Mutations at the interface of an antibody Fv with an MmcQ/YjbR family protein

The target was an MmcQ/YjbR family DNA-binding protein from Actinomycetota, or possibly one domain of it. Its site comprised strands bearing several hydrophobic side chains, together with neighbouring loops rich in arginine.

Target sequence: MLGLDDLRAYANALPEVEEKTHFRLPSFAVRGEPFAGLERGETTAIVAVDRETAGAAVAEDPATYEEVWRNAGRPIWVGVRVRLASVPAERLRELVEAAWRNKAPNRVVAAYDAER

Starting Fv: VH: QVQLQQSGPRLVRPSQTLSLTCAISGDSVGSNSRFWSWIRQSPSRGLEWLGRTFYNKKWIDDYAVSVKSRITVNPDTSRNQFTLQLNSVTPEDTALYYCARTPHILFSGPFALDYWGQGTLVTVSS VL: QSALTQPASVSGSPGQSITISCTGTSSDVGDLDYVSWYQQHPDKAPKVLLYEVDERPSGVSSRFSGSKSGNTASLTISGLQAEDQADYHCSSYASGSVIVFGGGTKLTVL

All structures and outcomes described here were predicted by a model, and none was measured experimentally. Binder residues carry the prefix H: (heavy chain) or L: (light chain), whereas target residues have none. Numbering is sequential along each chain and follows no antibody scheme.

The first step, H:R34K, changed a CDR-H1 arginine that hydrogen-bonded to the backbone of G32. One would expect this variant to bind about as tightly as the starting design, which was retained. The lysine made no lasting contact, and two other contacts were lost, while H:H104 gained a hydrogen bond to E33. The bond to G32 therefore seemed dispensable.

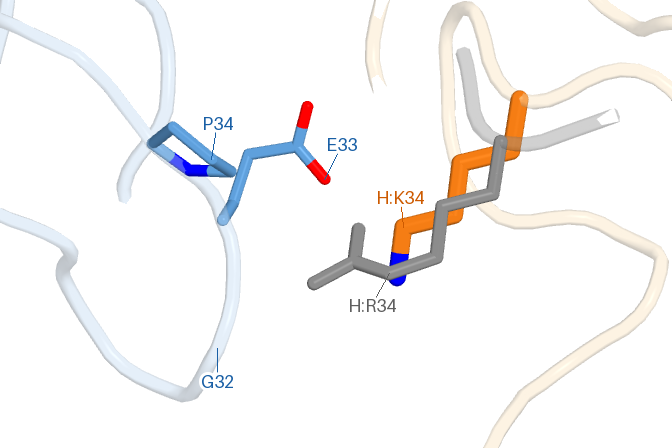
H:R34K beside G32, E33 and P34, with the old side chain in gray, the new one in orange and target residues in blue. The close-ups each come from a single predicted structure, whose polar contacts are dashed; the text goes by what most predictions agree on, which may be fewer bonds.

H:R52M replaced a CDR-H2 arginine that hydrogen-bonded to the backbone of A72. The variant was predicted to be a weaker binder than the starting design. It could not be placed reliably on the target, so methionine's inability to donate that bond was only a possible cause.

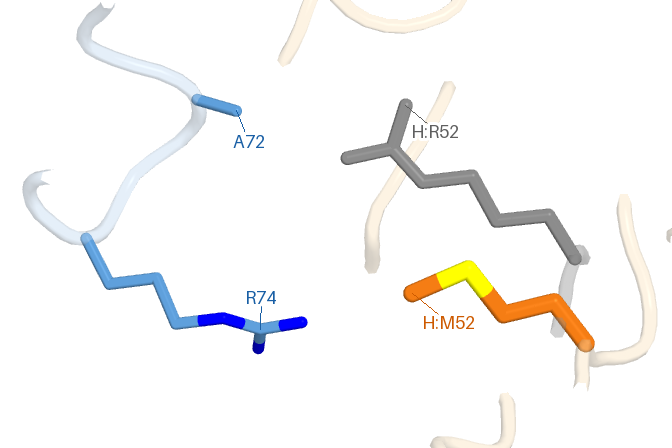
H:R52M near A72 and R74.

In CDR-H3, H:F107N replaced a ring that lay against H22, S27 and P34. For this variant, binding was expected to be stronger, and it became the best design so far. The asparagine contacted L25, L38 and E39 and hydrogen-bonded to the backbones of P26 and L38, while L:E52 gained a salt bridge to R40. A smaller, more polar residue may have been better suited to the nearby backbone groups.

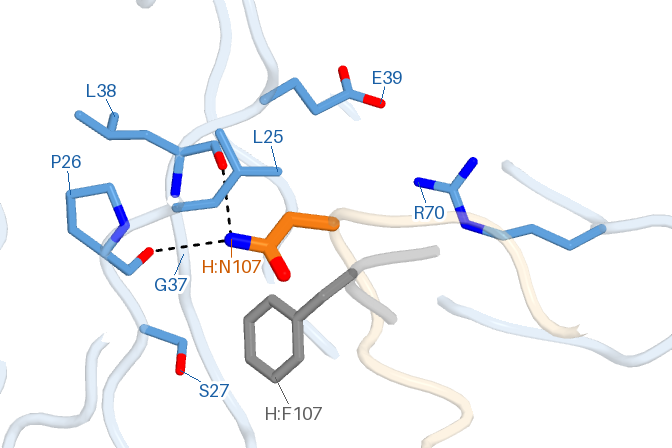
H:F107N among L25, P26, S27, L38 and E39.

With H:F107N carried forward, H:L106N altered the adjacent leucine, which nestled against P34, F35, A36 and I46 and made a backbone hydrogen bond to R70. The mutation was predicted to strongly disfavor complex formation. The bond to R70 survived, but all the leucine's packing disappeared, suggesting that an amide of similar size could not serve this hydrophobic patch.

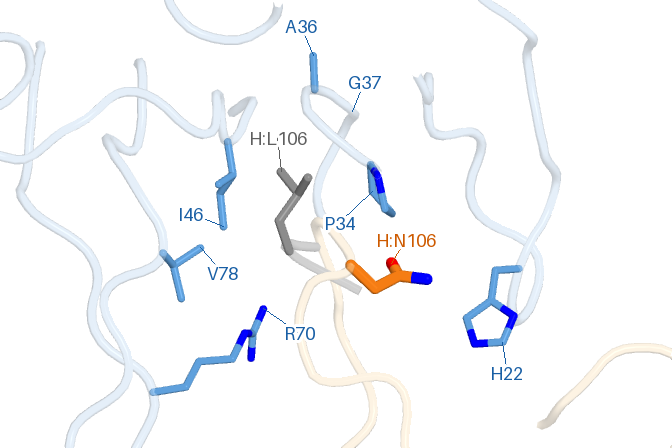
H:L106N with P34, A36, I46, R70 and V78.

The next step combined H:L106M, at the same patch, with H:N107H, at the asparagine that touched L25, P26, L38 and E39. As a result of the pair, computed affinity stayed about level, and neither was adopted. Methionine kept the leucine's contacts and added V78, consistent with a need for nonpolar packing. Histidine took up the former phenylalanine's contacts with H22, S27 and P34, so the asparagine's particular hydrogen bonds may not have been essential.

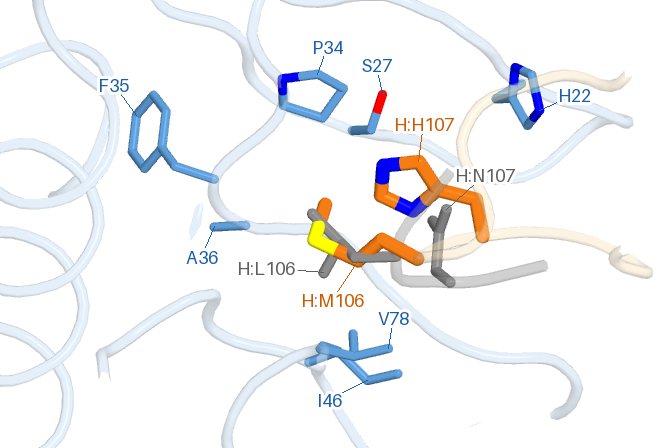
H:L106M and H:N107H with H22, S27, P34, F35, A36, I46 and V78.

H:R52W put a large aromatic residue in place of the arginine bonded to A72, which also lay near the like-charged R74. Carrying it, the Fv was predicted to bind far worse than the best design so far. Tryptophan rested on A72 without the hydrogen bond, and H:P110 lost its contact there, although L:Y93 gained contacts with N71. Packing was apparently a poor substitute for the arginine's bond.

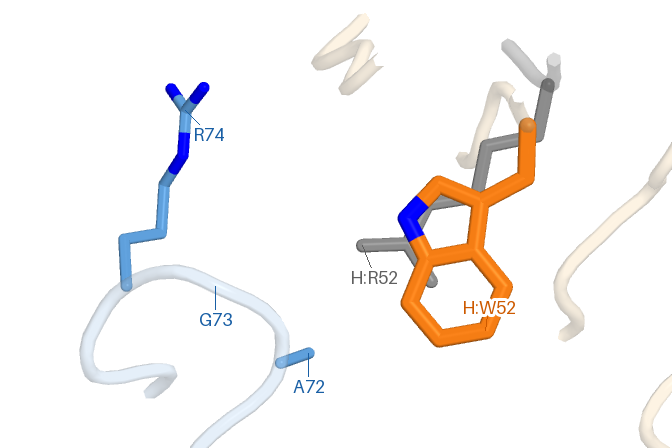
H:R52W beside A72, G73 and R74.

H:R52V exchanged the same A72-bonded arginine for a short, branched residue. One would expect this variant to bind far more weakly than the best design so far. Its bound arrangement was uncertain, but the result fitted a need for arginine's reach and hydrogen-bond donors, despite the nearby positive charge.

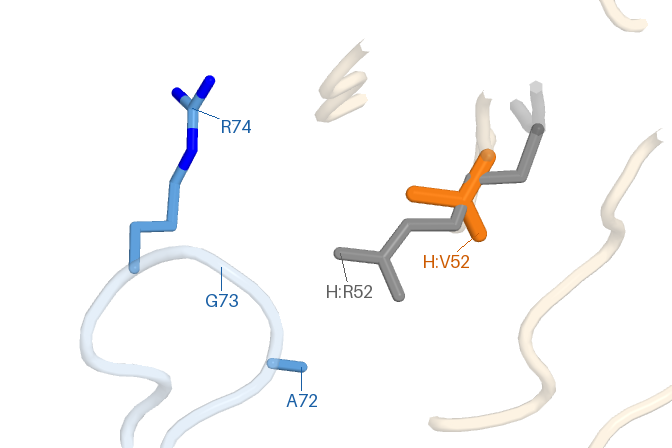
H:R52V beside A72, G73 and R74.

H:F35M changed a CDR-H1 ring that touched A72, and the accompanying H:L106D changed the leucine on the hydrophobic patch. As a variant of the best design so far, this was a weaker binder in the model. The methionine only grazed A72. The aspartate kept the backbone bond to R70 and formed a salt bridge with K103, but lost the leucine's packing. That loss plausibly contributed, although the two mutations were not separated.

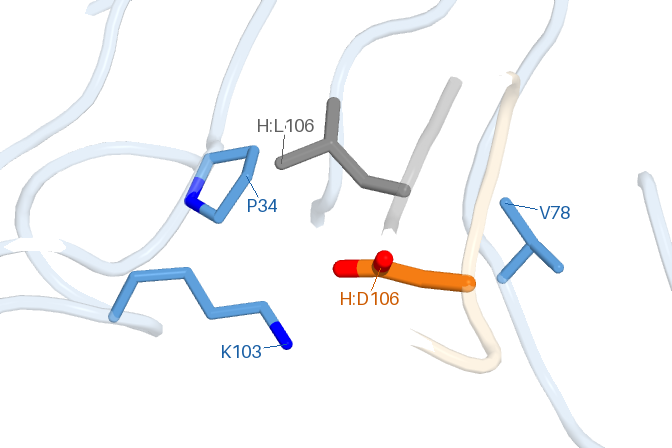
H:L106D with P34, V78 and K103, the earlier binder superimposed on the new pose.

L:Y51W replaced a framework tyrosine that lay against F23 and hydrogen-bonded to its backbone. For this variant, expected binding was on par with the best design so far, which was kept. Tryptophan preserved the packing without the bond, suggesting that an aromatic surface was sufficient here.

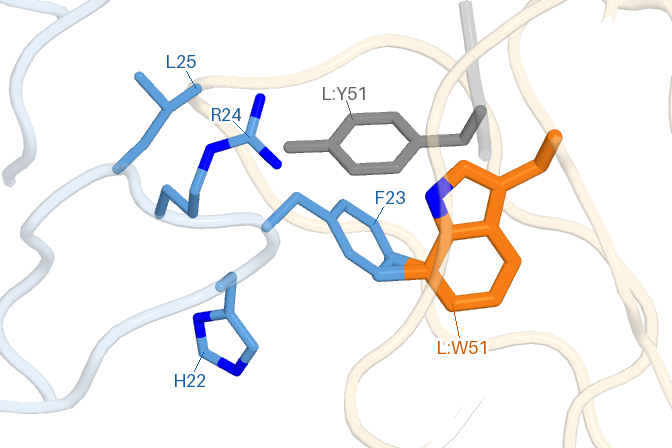
L:Y51W near H22, F23, R24 and L25.

L:S58N altered a CDR-L2 serine that brushed T21 and R24. In the model, it left complex formation essentially unaffected, and it was not carried forward. Asparagine made only glancing contact with R24, as might be expected at a tolerant position on the rim.

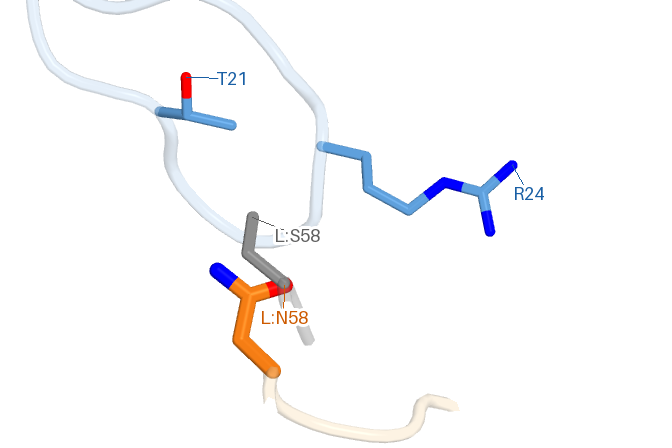
L:S58N near T21 and R24.

H:L106R and H:P110V together changed the leucine on the hydrophobic patch and a CDR-H3 proline that rested on N71 and A72. As a result, predicted affinity fell steeply. No dependable complex emerged. A charge at the patch was a likely burden, but removing the proline could also have disturbed the loop.

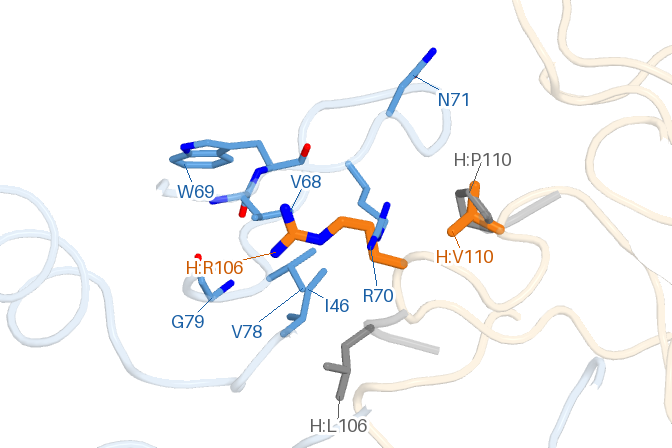
H:L106R and H:P110V overlaid on the earlier design's pose, with I46, R70, N71 and V78.

H:I105S shortened a CDR-H3 isoleucine that, in the best design so far, touched R70 only lightly. Carrying the serine, the Fv was predicted to bind worse. The new residue skimmed H22 and R70, while H:R34, H:P103 and H:D114 lost contacts with G32, H22 and F23, respectively. The isoleucine's bulk may have helped to position the loop.

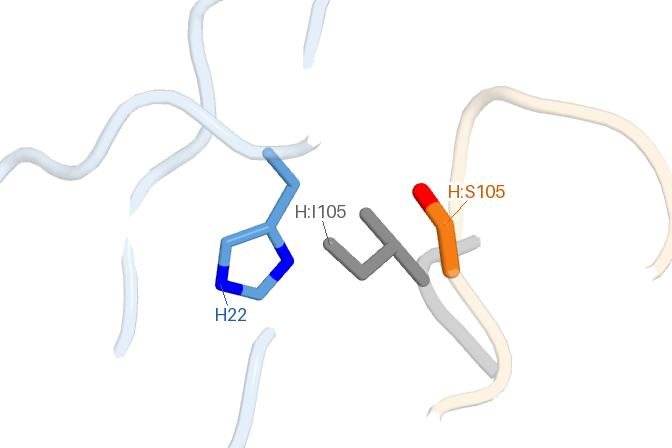
H:I105S near H22.

H:R34Y replaced the arginine bonded to G32, and H:R101T, made with it, replaced a CDR-H3 arginine with no persistent target contact. One would expect this variant to bind more weakly than the best design so far. Tyrosine scarcely reached H22, threonine formed no stable contact, and H:N32 lost its backbone bond to E33. Either an altered CDR-H1 or an indirect effect on CDR-H3 could have been responsible.

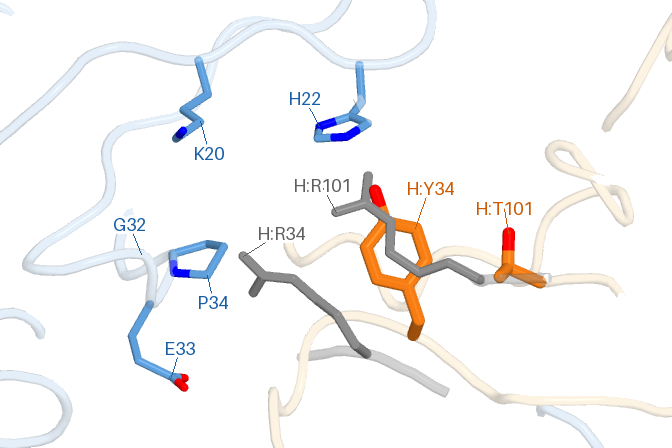
H:R34Y and H:R101T with K20, H22, G32, E33 and P34.

H:L106K substituted lysine for the leucine that contacted P34, F35, A36 and I46. As a variant of the best design so far, it was predicted to be a far weaker binder. Its position on the target was unresolved, but this single mutation supported the inference that the patch accommodated charge poorly.

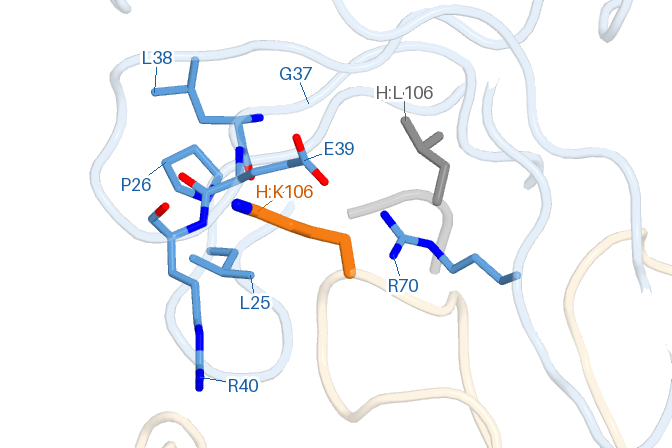
H:L106K overlaid on the earlier design's pose, with L25, P26, L38, E39 and R70.

H:N32K changed a CDR-H1 residue whose backbone bonded to E33, while L:D54E lengthened a CDR-L2 aspartate salt-bridged to R40. With both mutations, computed affinity roughly held, and the best design so far was unchanged. Lysine kept the backbone bond and packed against E33, whereas glutamate lost the salt bridge. The effects may have cancelled, or both may have been small.

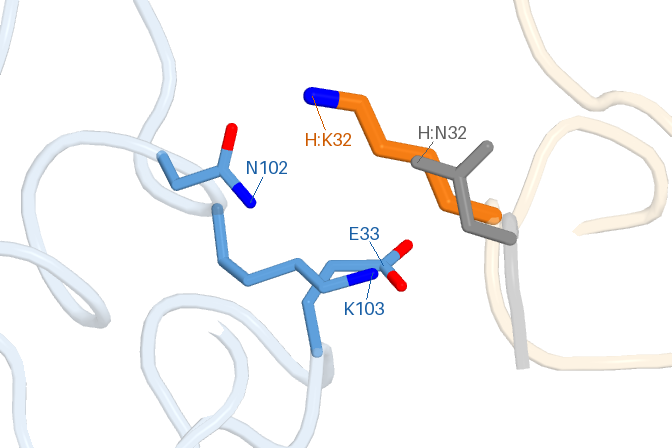
H:N32K near E33, N102 and K103.

H:S31F and H:S108G replaced two serines, one in CDR-H1 that grazed E33 and one in CDR-H3 that grazed F23, L25 and R70. Carrying both, the Fv was predicted to bind far better, and it became the best design so far. Phenylalanine lay against G32 and E33, and glycine just reached R70. H:F111 gained a contact with G73, while H:N107 lost its bond to P26 and its packing with L38. Added surface from the ring and extra room or flexibility from the glycine were both plausible contributors, and neither was tested alone.

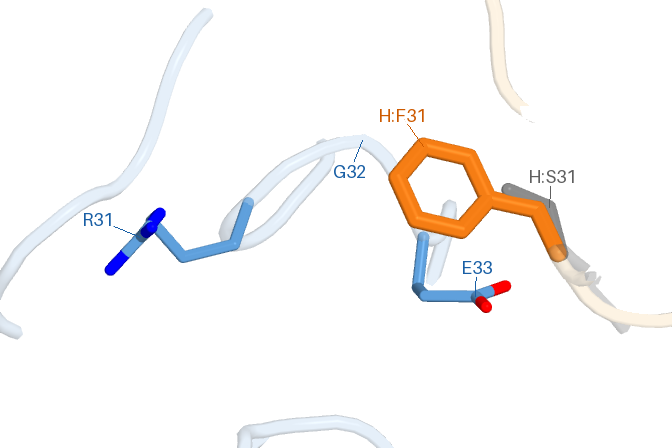
H:S31F beside R31, G32 and E33.

H:G108W placed a bulky ring at the glycine that lightly touched R70. For this variant, binding was expected to be weaker than that of the best design so far. Tryptophan gained packing against F23, so the contacts did not explain the decline. The loop may have preferred a small or flexible residue here.

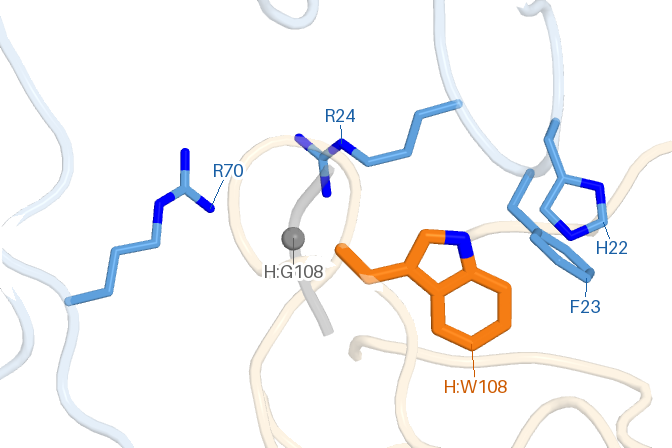
H:G108W with H22, F23, R24 and R70.

The best design overall carried H:S31F, H:F107N and H:S108G. Its interface was modelled with confidence, and it was predicted to bind far better than the starting Fv.

Final Fv: VH: QVQLQQSGPRLVRPSQTLSLTCAISGDSVGFNSRFWSWIRQSPSRGLEWLGRTFYNKKWIDDYAVSVKSRITVNPDTSRNQFTLQLNSVTPEDTALYYCARTPHILNGGPFALDYWGQGTLVTVSS VL: QSALTQPASVSGSPGQSITISCTGTSSDVGDLDYVSWYQQHPDKAPKVLLYEVDERPSGVSSRFSGSKSGNTASLTISGLQAEDQADYHCSSYASGSVIVFGGGTKLTVL

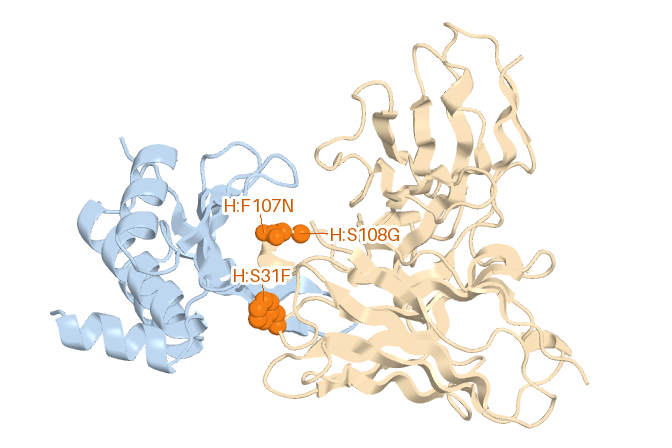
The whole final complex, with the target in pale blue, the binder in pale orange and side chains that differ from the start as orange spheres.

Taken together, the predictions favored a nonpolar side chain at H:106, leucine or probably methionine, against P34, F35, A36 and I46. They also favored arginine at H:52, bonded to the backbone of A72, and isoleucine at H:105, which in the final complex lay against R70, I76 and V78. Asparagine was preferred to phenylalanine at H:107, although it kept no steady contact in that complex. Phenylalanine at H:31, over G32 and E33, was favored in combination with glycine at H:108. Conservative changes at H:34, L:51 and L:58 made little difference. The predictions argued against polar or charged residues at H:106, hydrophobic replacements at H:52, serine at H:105, tryptophan at H:108, and the pairing of H:R34Y with H:R101T.